# A nanobody on the helical face of a HIT family protein

## The site and the starting interface

A single glutamate gave this site its character: an acidic side chain on a helical surface, approached by the binder from several directions at once. The target was a HIT family protein, one of a group named for its histidine triad motif. The binder was a nanobody, numbered sequentially along the chain shown.

Target sequence: MSFHLNERLAAGGFDFGTLGICRVLLKDNAVFPWFLLVPEVDAHITELHQLDSNDYTSVSFTIRQISNFVDSHFNPDKLNVAAIGNIVPQLHIHIVARSSSDPAWPGVVWGCPQKRNYNKEETLAIHEAYLQSLT

Starting binder sequence: QVQLVESGGGLVQAGGSLRLSCAASGYTSSIKVMGWYRQAPGKERELVAGIGRTGIATYYADSVKGRFTISRDNAKNTVYLQMNSLKPEDTAVYYCAAIVFRFGLQRYWGQGTQVTVSS

The glutamate was the target's E121. In the starting model, binder R107 (CDR3) formed a salt bridge with it, framework Y37 hydrogen-bonded to it, and framework L47 and CDR3 residues I99, F101 and L105 lay against it. Elsewhere, binder T54 (CDR2) hydrogen-bonded to the target's E128, I56 reached L131, and V33 (CDR1) covered L124 and A125. Structures and binding changes alike were computed, and no measurement has confirmed them.

## CDR2 beside K120, and the middle of CDR3

The first step joined two neighboring CDR2 swaps, T58I+Y59Q. With them, predicted binding went down by a large margin, and the starting design remained the incumbent. Binder T58 had only grazed the target's L124, while Y59 had rested on K120. The variant gave no trustworthy placement on the target, so there were no new contacts from which to explain the loss.

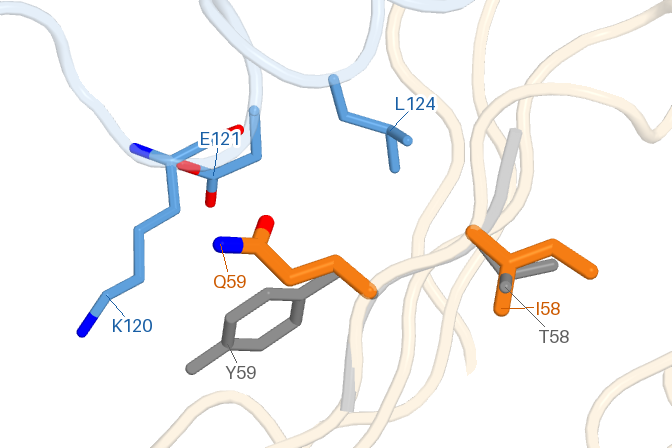
Close-up of T58I+Y59Q laid onto the earlier design's pose, with the old side chains in gray, the new ones in orange and the target's K120, E121 and L124 in blue. Throughout, dashed lines are the polar contacts of just the one model drawn; the discussion ignores those that don't recur across predictions.

The next step was a single CDR3 swap, F103G. Regarding the target, this variant was predicted to be a better binder than the incumbent, and it was carried forward. Neither the phenylalanine nor the glycine made a steady contact with the target, so the interface did not explain the gain. The swap removed a large aromatic side chain, but how that helped remained open.

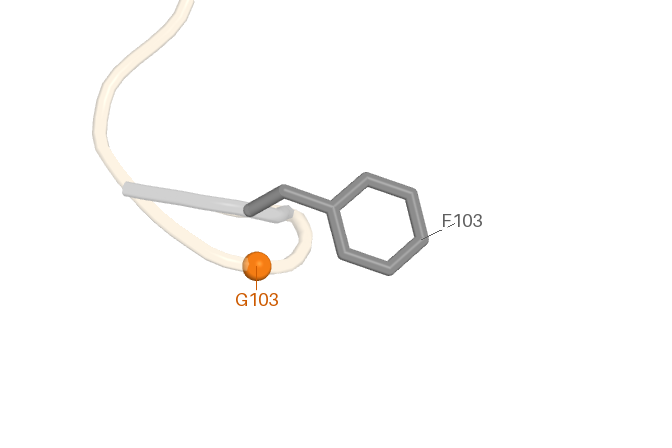
Close-up of F103G, with no target residue close enough to be drawn.

## CDR1 over A125 and E128

K32L was then tried alone in CDR1. The computed verdict on binding was that it worsened, and the incumbent stood. K32 had made only slight contact with the target's A125, whereas L32 lay against A125, E128 and A129. Some contacts were lost in exchange, among them binder A57's backbone hydrogen bond to E128. The tally did not settle why the variant fell short.

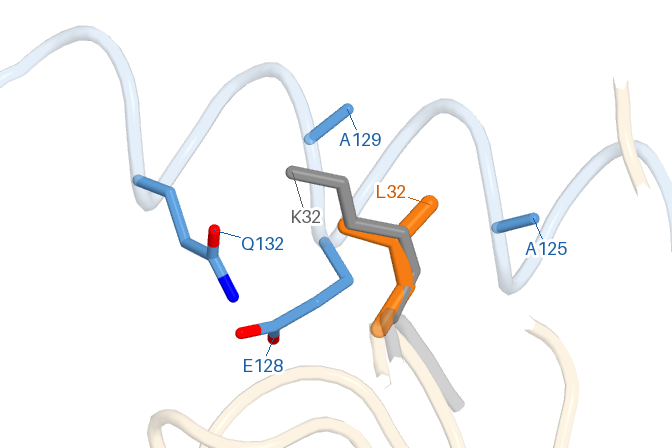
Close-up of K32L, with the old binder laid onto the new pose and the target's A125, E128, A129 and Q132 drawn.

The following step combined K32V+G52H+T58F+F101Y, spanning all three CDRs. What this variant did to predicted binding, relative to the incumbent, was reduce it greatly. In the incumbent, G52 brushed the target's L124 and E128, and F101 lay against E121, E122 and A125. The new model offered no dependable pose. Histidine in place of glycine may have brought too much bulk close to the target, though the four swaps could not be separated.

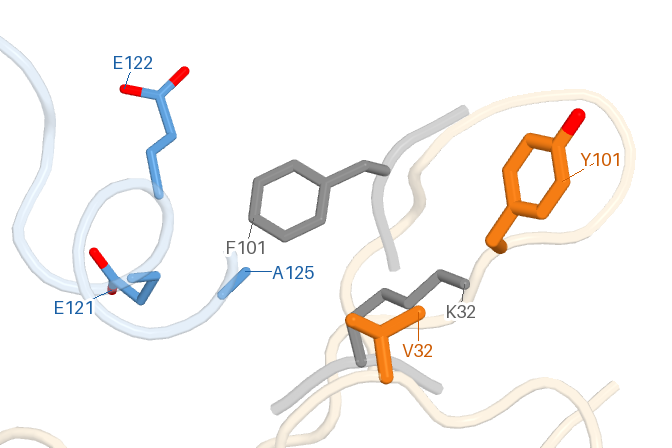
Close-up of K32V and F101Y laid onto the earlier design's pose, with the target's E121, E122 and A125 drawn.

T58I+Y59Q returned next, now on the background carrying G103. Of the two, the incumbent was the better predicted binder, again by a wide margin. Y59 still rested on the target's K120 before the change, and once more the variant's placement could not be trusted. G103 had not made the pair acceptable, and the contacts could not say why.

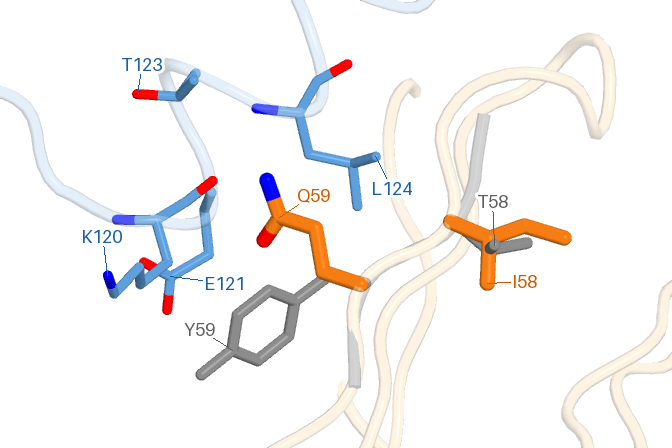
Close-up of T58I+Y59Q laid onto the earlier design's pose, with the target's K120, E121, T123 and L124 drawn.

K32L came back in the next step, this time as K32L+T58I. Predicted binding went up, and both swaps were carried forward. L32 again covered the target's A125, E128 and A129, while I58 grazed L124 much as T58 had. Since K32L alone had lost on this same background, adding T58I made the difference. The greasier isoleucine may have suited the surroundings of L124 better than threonine, although its contact there remained slight.

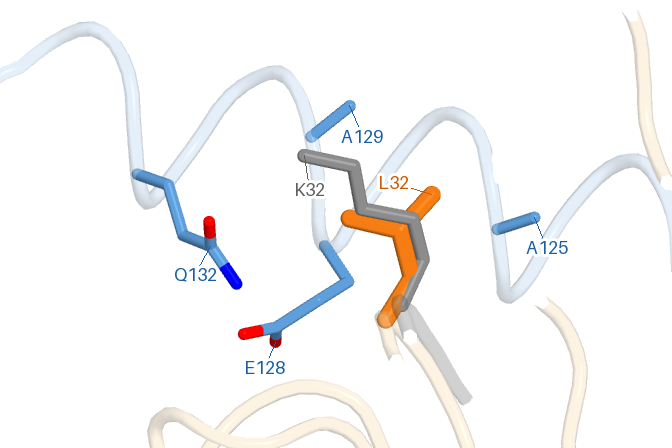
Close-up of K32L, with the old binder laid onto the new pose and the target's A125, E128, A129 and Q132 drawn.

The next step paired L32S in CDR1 with R107K in CDR3. Regarding the target, the L32S+R107K variant was predicted to be a worse binder than the incumbent, so neither swap was kept. K107 preserved the salt bridge with the target's E121. S32, however, only skimmed A125 and E128 and no longer reached A129. The small, polar serine probably gave up useful nonpolar contact, though the pair was not tested separately.

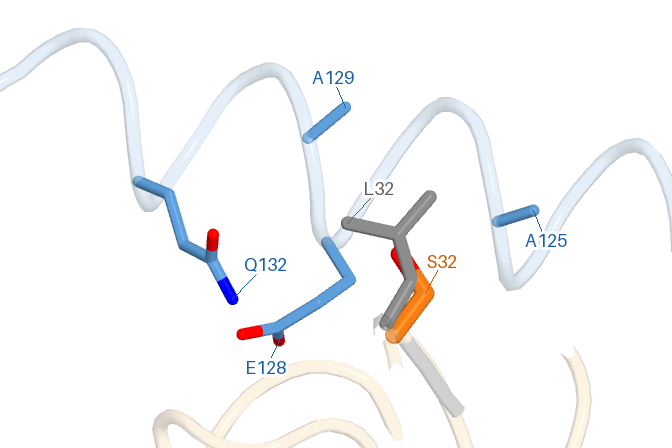
Close-up of L32S, with the target's A125, E128, A129 and Q132 drawn.

## CDR2 along E128 and L131

T54I+I56Q altered two CDR2 positions facing the target's helical surface. The computed verdict was that binding worsened greatly, and the incumbent stayed in place. T54 had held the target's E128 through both backbone and side-chain hydrogen bonds, and I56 had nestled against L131. No reliable pose emerged for the variant. Isoleucine cannot supply the side-chain hydrogen bond that threonine made, which may have contributed.

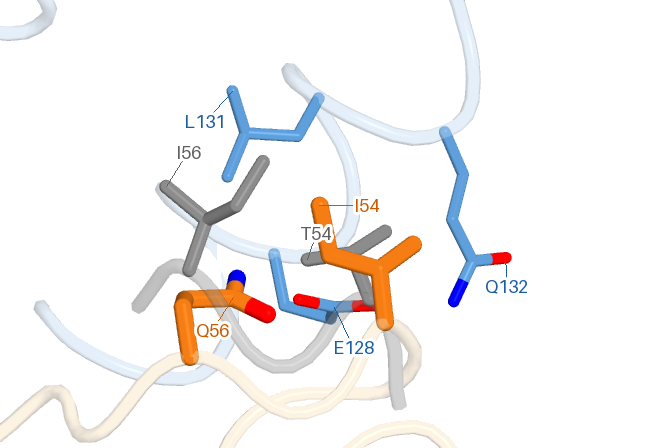
Close-up of T54I+I56Q laid onto the earlier design's pose, with the target's E128, L131 and Q132 drawn.

A broader step brought together R53K+Y59Q in CDR2 and I99L+F101L in CDR3. What this variant did to predicted binding, relative to the incumbent, was improve it, and all four swaps were carried forward. K53 kept its backbone hydrogen bond to the target's E128, Q59 still covered K120 and L124, and L99 remained against E121. L101 lost F101's contact with H73. Nearby, framework D62 gained a salt bridge with the target's K120, and Y60 gained a backbone hydrogen bond to it. That attraction between opposite charges may have helped, despite binder K65 now lying close to the same lysine. No single swap could claim the gain.

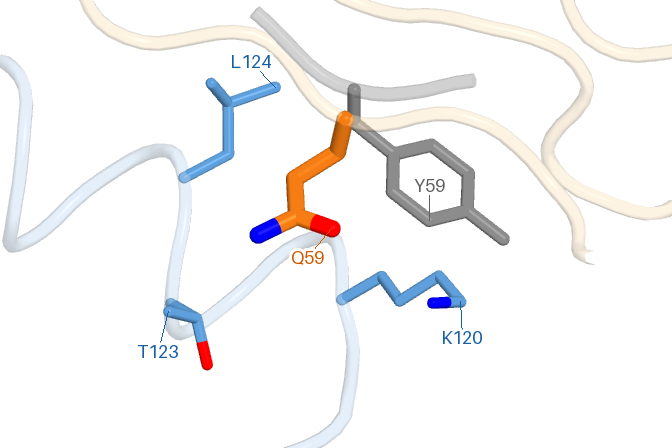
Close-up of Y59Q, with the target's K120, T123 and L124 drawn.

The next step combined L32V+K53R+A57N+Q59Y, restoring the starting residues at positions 53 and 59. Of the two, the incumbent was the better predicted binder. V32 kept L32's contacts, Y59 kept Q59's, and N57 even added hydrogen bonds to the target's H127 and E128. The framework contacts with K120 disappeared, however, including D62's salt bridge. Losing that charge pairing may have outweighed the new polar contacts.

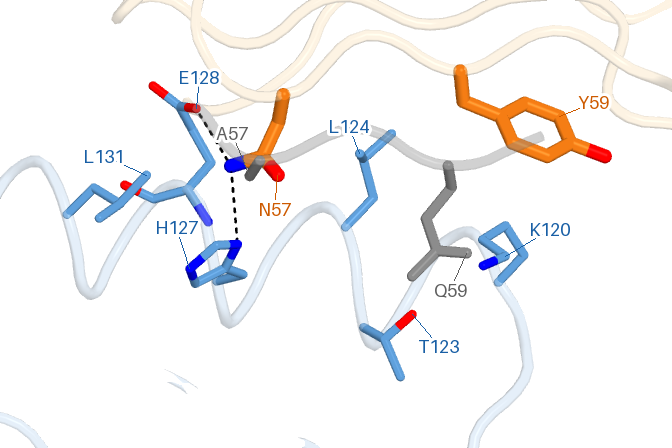
Close-up of A57N and Q59Y, with the target's K120, T123, L124, H127, E128 and L131 drawn.

## CDR2 and CDR3 on either side of L124

G50R+I56V+Q59R placed three swaps in CDR2, and L105I added one in CDR3. With all four, predicted binding went down sharply, and the incumbent was retained. G50 had grazed the target's L124, Q59 had covered K120 and L124, and L105 had rested on A125. The variant could not be placed with confidence. Arginine is far larger than glycine, so crowding at position 50 was a plausible contributor, but not an isolated cause.

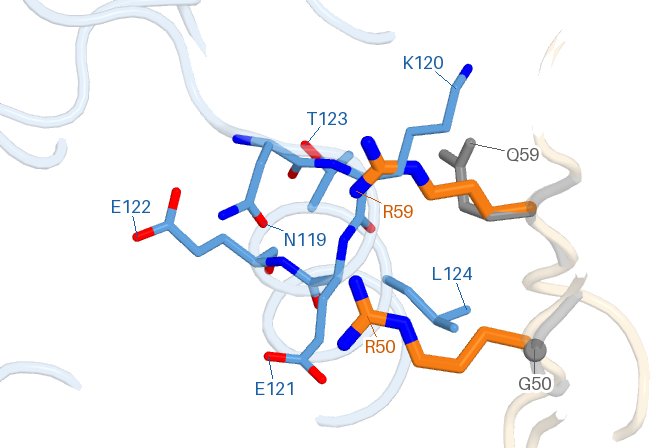
Close-up of G50R and Q59R laid onto the earlier design's pose, with the target's N119, K120, E121, E122, T123 and L124 drawn.

L32N+K53R+Q59Y+L99I followed. Regarding the target, this variant was predicted to be a far worse binder than the incumbent. N32 retained only a faint touch on the target's A125, and R53 lost the backbone hydrogen bond to E128. Y59 still covered K120 and L124, and I99 still met E121, but D62's salt bridge with K120 was gone. Polar asparagine was probably a poor replacement for leucine's broad nonpolar contact, with the other swaps also in play.

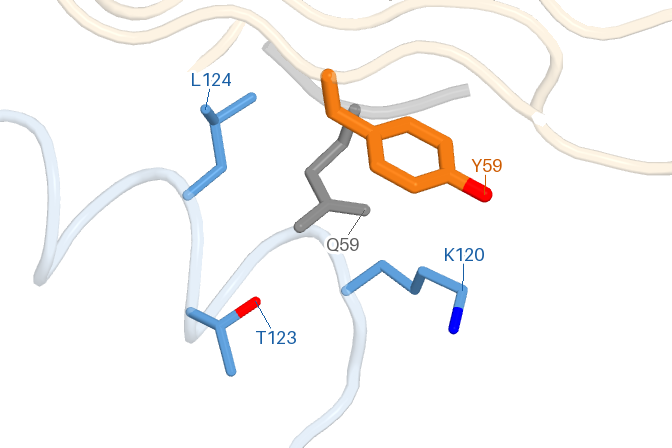
Close-up of Q59Y, with the target's K120, T123 and L124 drawn.

The next combination was L32I+G52N+A57S+L105N. The computed verdict on binding was a large worsening, and the incumbent stood. Its L32 had covered the target's A125, E128 and A129, its A57 had sat against H127 and E128, and its L105 had met A125. None of the replacements could be placed reliably. Extra bulk at G52, which lay close to L124 and E128, may have contributed.

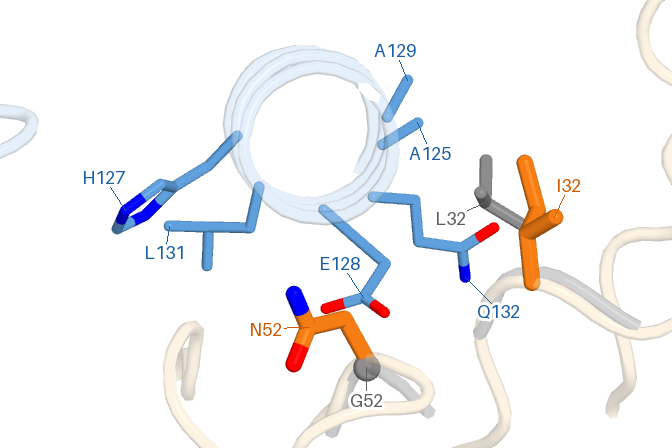
Close-up of L32I and G52N laid onto the earlier design's pose, with the target's A125, H127, E128, A129, L131 and Q132 drawn.

## I51 and the nonpolar part of CDR2

I51L+I56M exchanged two nonpolar CDR2 residues for two others. What this variant did to predicted binding, relative to the incumbent, was reduce it greatly. L51 still grazed the target's L124, and M56 still reached L131. Q59 gained a hydrogen bond to T123, but L32 lost contact with A125 and L99 with E121. Those losses fit a disturbed interface without showing which swap caused it.

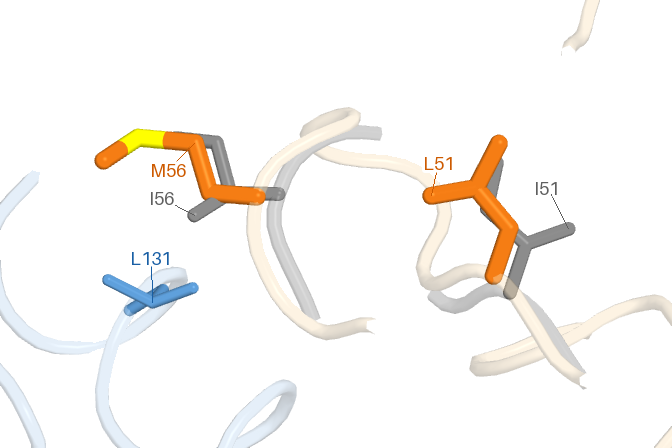
Close-up of I51L+I56M, with the target's L131 drawn.

I51Y then tested position 51 by itself. Of the two, the incumbent was the better predicted binder by a large margin. Y51 made the same slight contact with the target's L124 as I51, and Q59 again gained a hydrogen bond to T123. The contacts therefore did not explain the loss, but the swap responsible was clear.

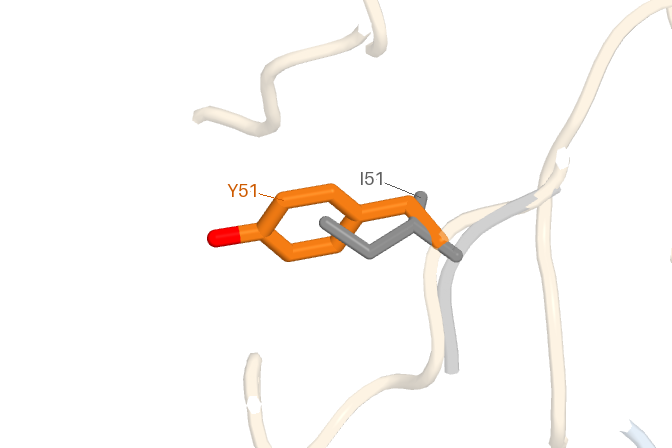
Close-up of I51Y, with no target residue close enough to be drawn.

## Charge and contact across the loops

L32D+I56V+L99N+R107N changed all three CDRs. With these swaps, predicted binding went down greatly, and none was kept. In the incumbent, L32 lay partly against the target's E128, I56 met L131, L99 met E121, and R107 formed its salt bridge with E121. The variant yielded no pose worth trusting. Aspartate at position 32 would have put a negative charge near the negative E128, a likely but unisolated handicap.

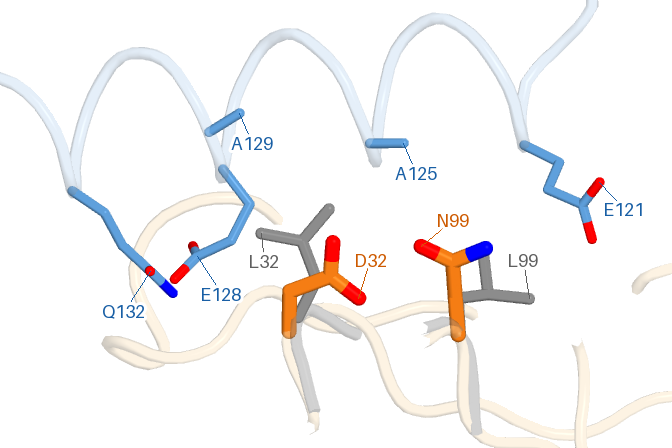
Close-up of L32D and L99N laid onto the earlier design's pose, with the target's E121, A125, E128, A129 and Q132 drawn.

I31T+I58V+L105Y+R107Y again drew on all three CDRs. Regarding the target, this variant was predicted to be a far worse binder than the incumbent, which was retained. I31 had only brushed the target's Q132 and I58 its L124, whereas L105 rested on A125 and R107 paired with E121. The new model had no convincing placement. Tyrosine lacks arginine's positive charge and could not have kept that salt bridge, although three other swaps accompanied it.

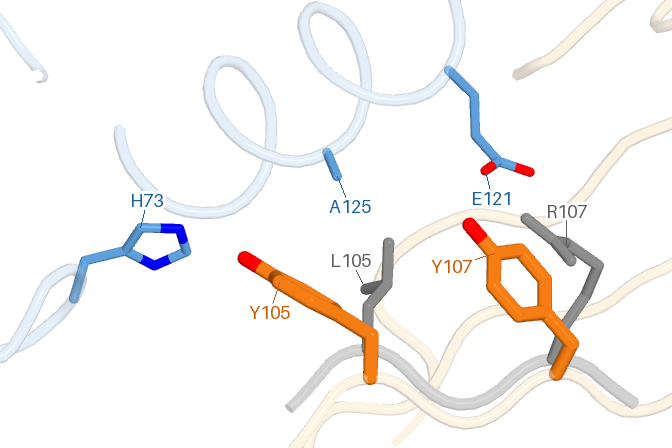
Close-up of L105Y and R107Y laid onto the earlier design's pose, with the target's H73, E121 and A125 drawn.

## The final interface

The best design overall carried K32L, R53K, T58I, Y59Q, I99L, F101L and F103G. It was predicted to bind far better than the starting design, with a confidently modelled interface.

Final binder sequence: QVQLVESGGGLVQAGGSLRLSCAASGYTSSILVMGWYRQAPGKERELVAGIGKTGIAIQYADSVKGRFTISRDNAKNTVYLQMNSLKPEDTAVYYCAALVLRGGLQRYWGQGTQVTVSS

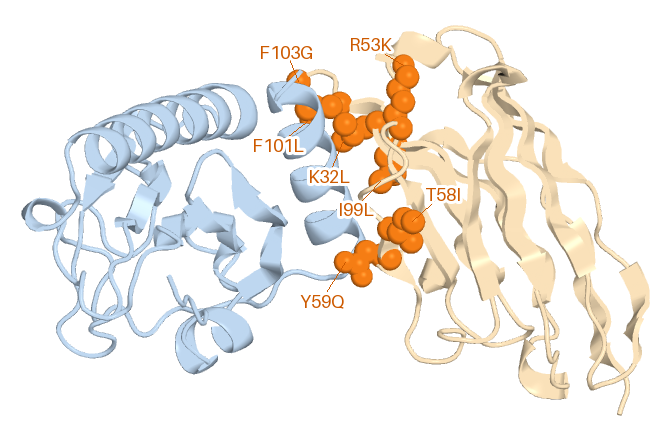
The whole final complex, with the target in pale blue, the binder in pale orange and the side chains that differ from the start as orange spheres.

## What this target wants from a binder

The predictions favored a nonpolar side chain at binder position 32, against the target's A125, E128 and A129. Leucine was the best found, but it helped only once I58 accompanied it. Serine, asparagine, aspartate, valine and isoleucine all appeared in losing combinations, so size and shape may matter as well as polarity.

At the target's E121, they favored a positive side chain at binder position 107. Lysine preserved the salt bridge, although its combination with L32S lost; asparagine and tyrosine appeared only in heavily losing combinations. Leucines at 99 and 105 completed this side of the best interface. Along CDR2, T54 served E128 through hydrogen bonds, I56 offered L131 a nonpolar surface, and A57 fitted beside H127 and E128. Changes at these three positions never came out ahead, but none was tested alone.

Near the target's K120, the best design combined Q59 with a negative residue, D62. Y59Q had failed twice alongside T58I before succeeding on a background with L32 and I58 already in place, so its value appeared to depend on context. The predictions advised against replacing I51 with tyrosine, and more tentatively against bulk at G50 or G52. F103G was a reminder that a swap can improve predicted binding without touching the target, and I51Y that one can harm it while the listed contacts barely change.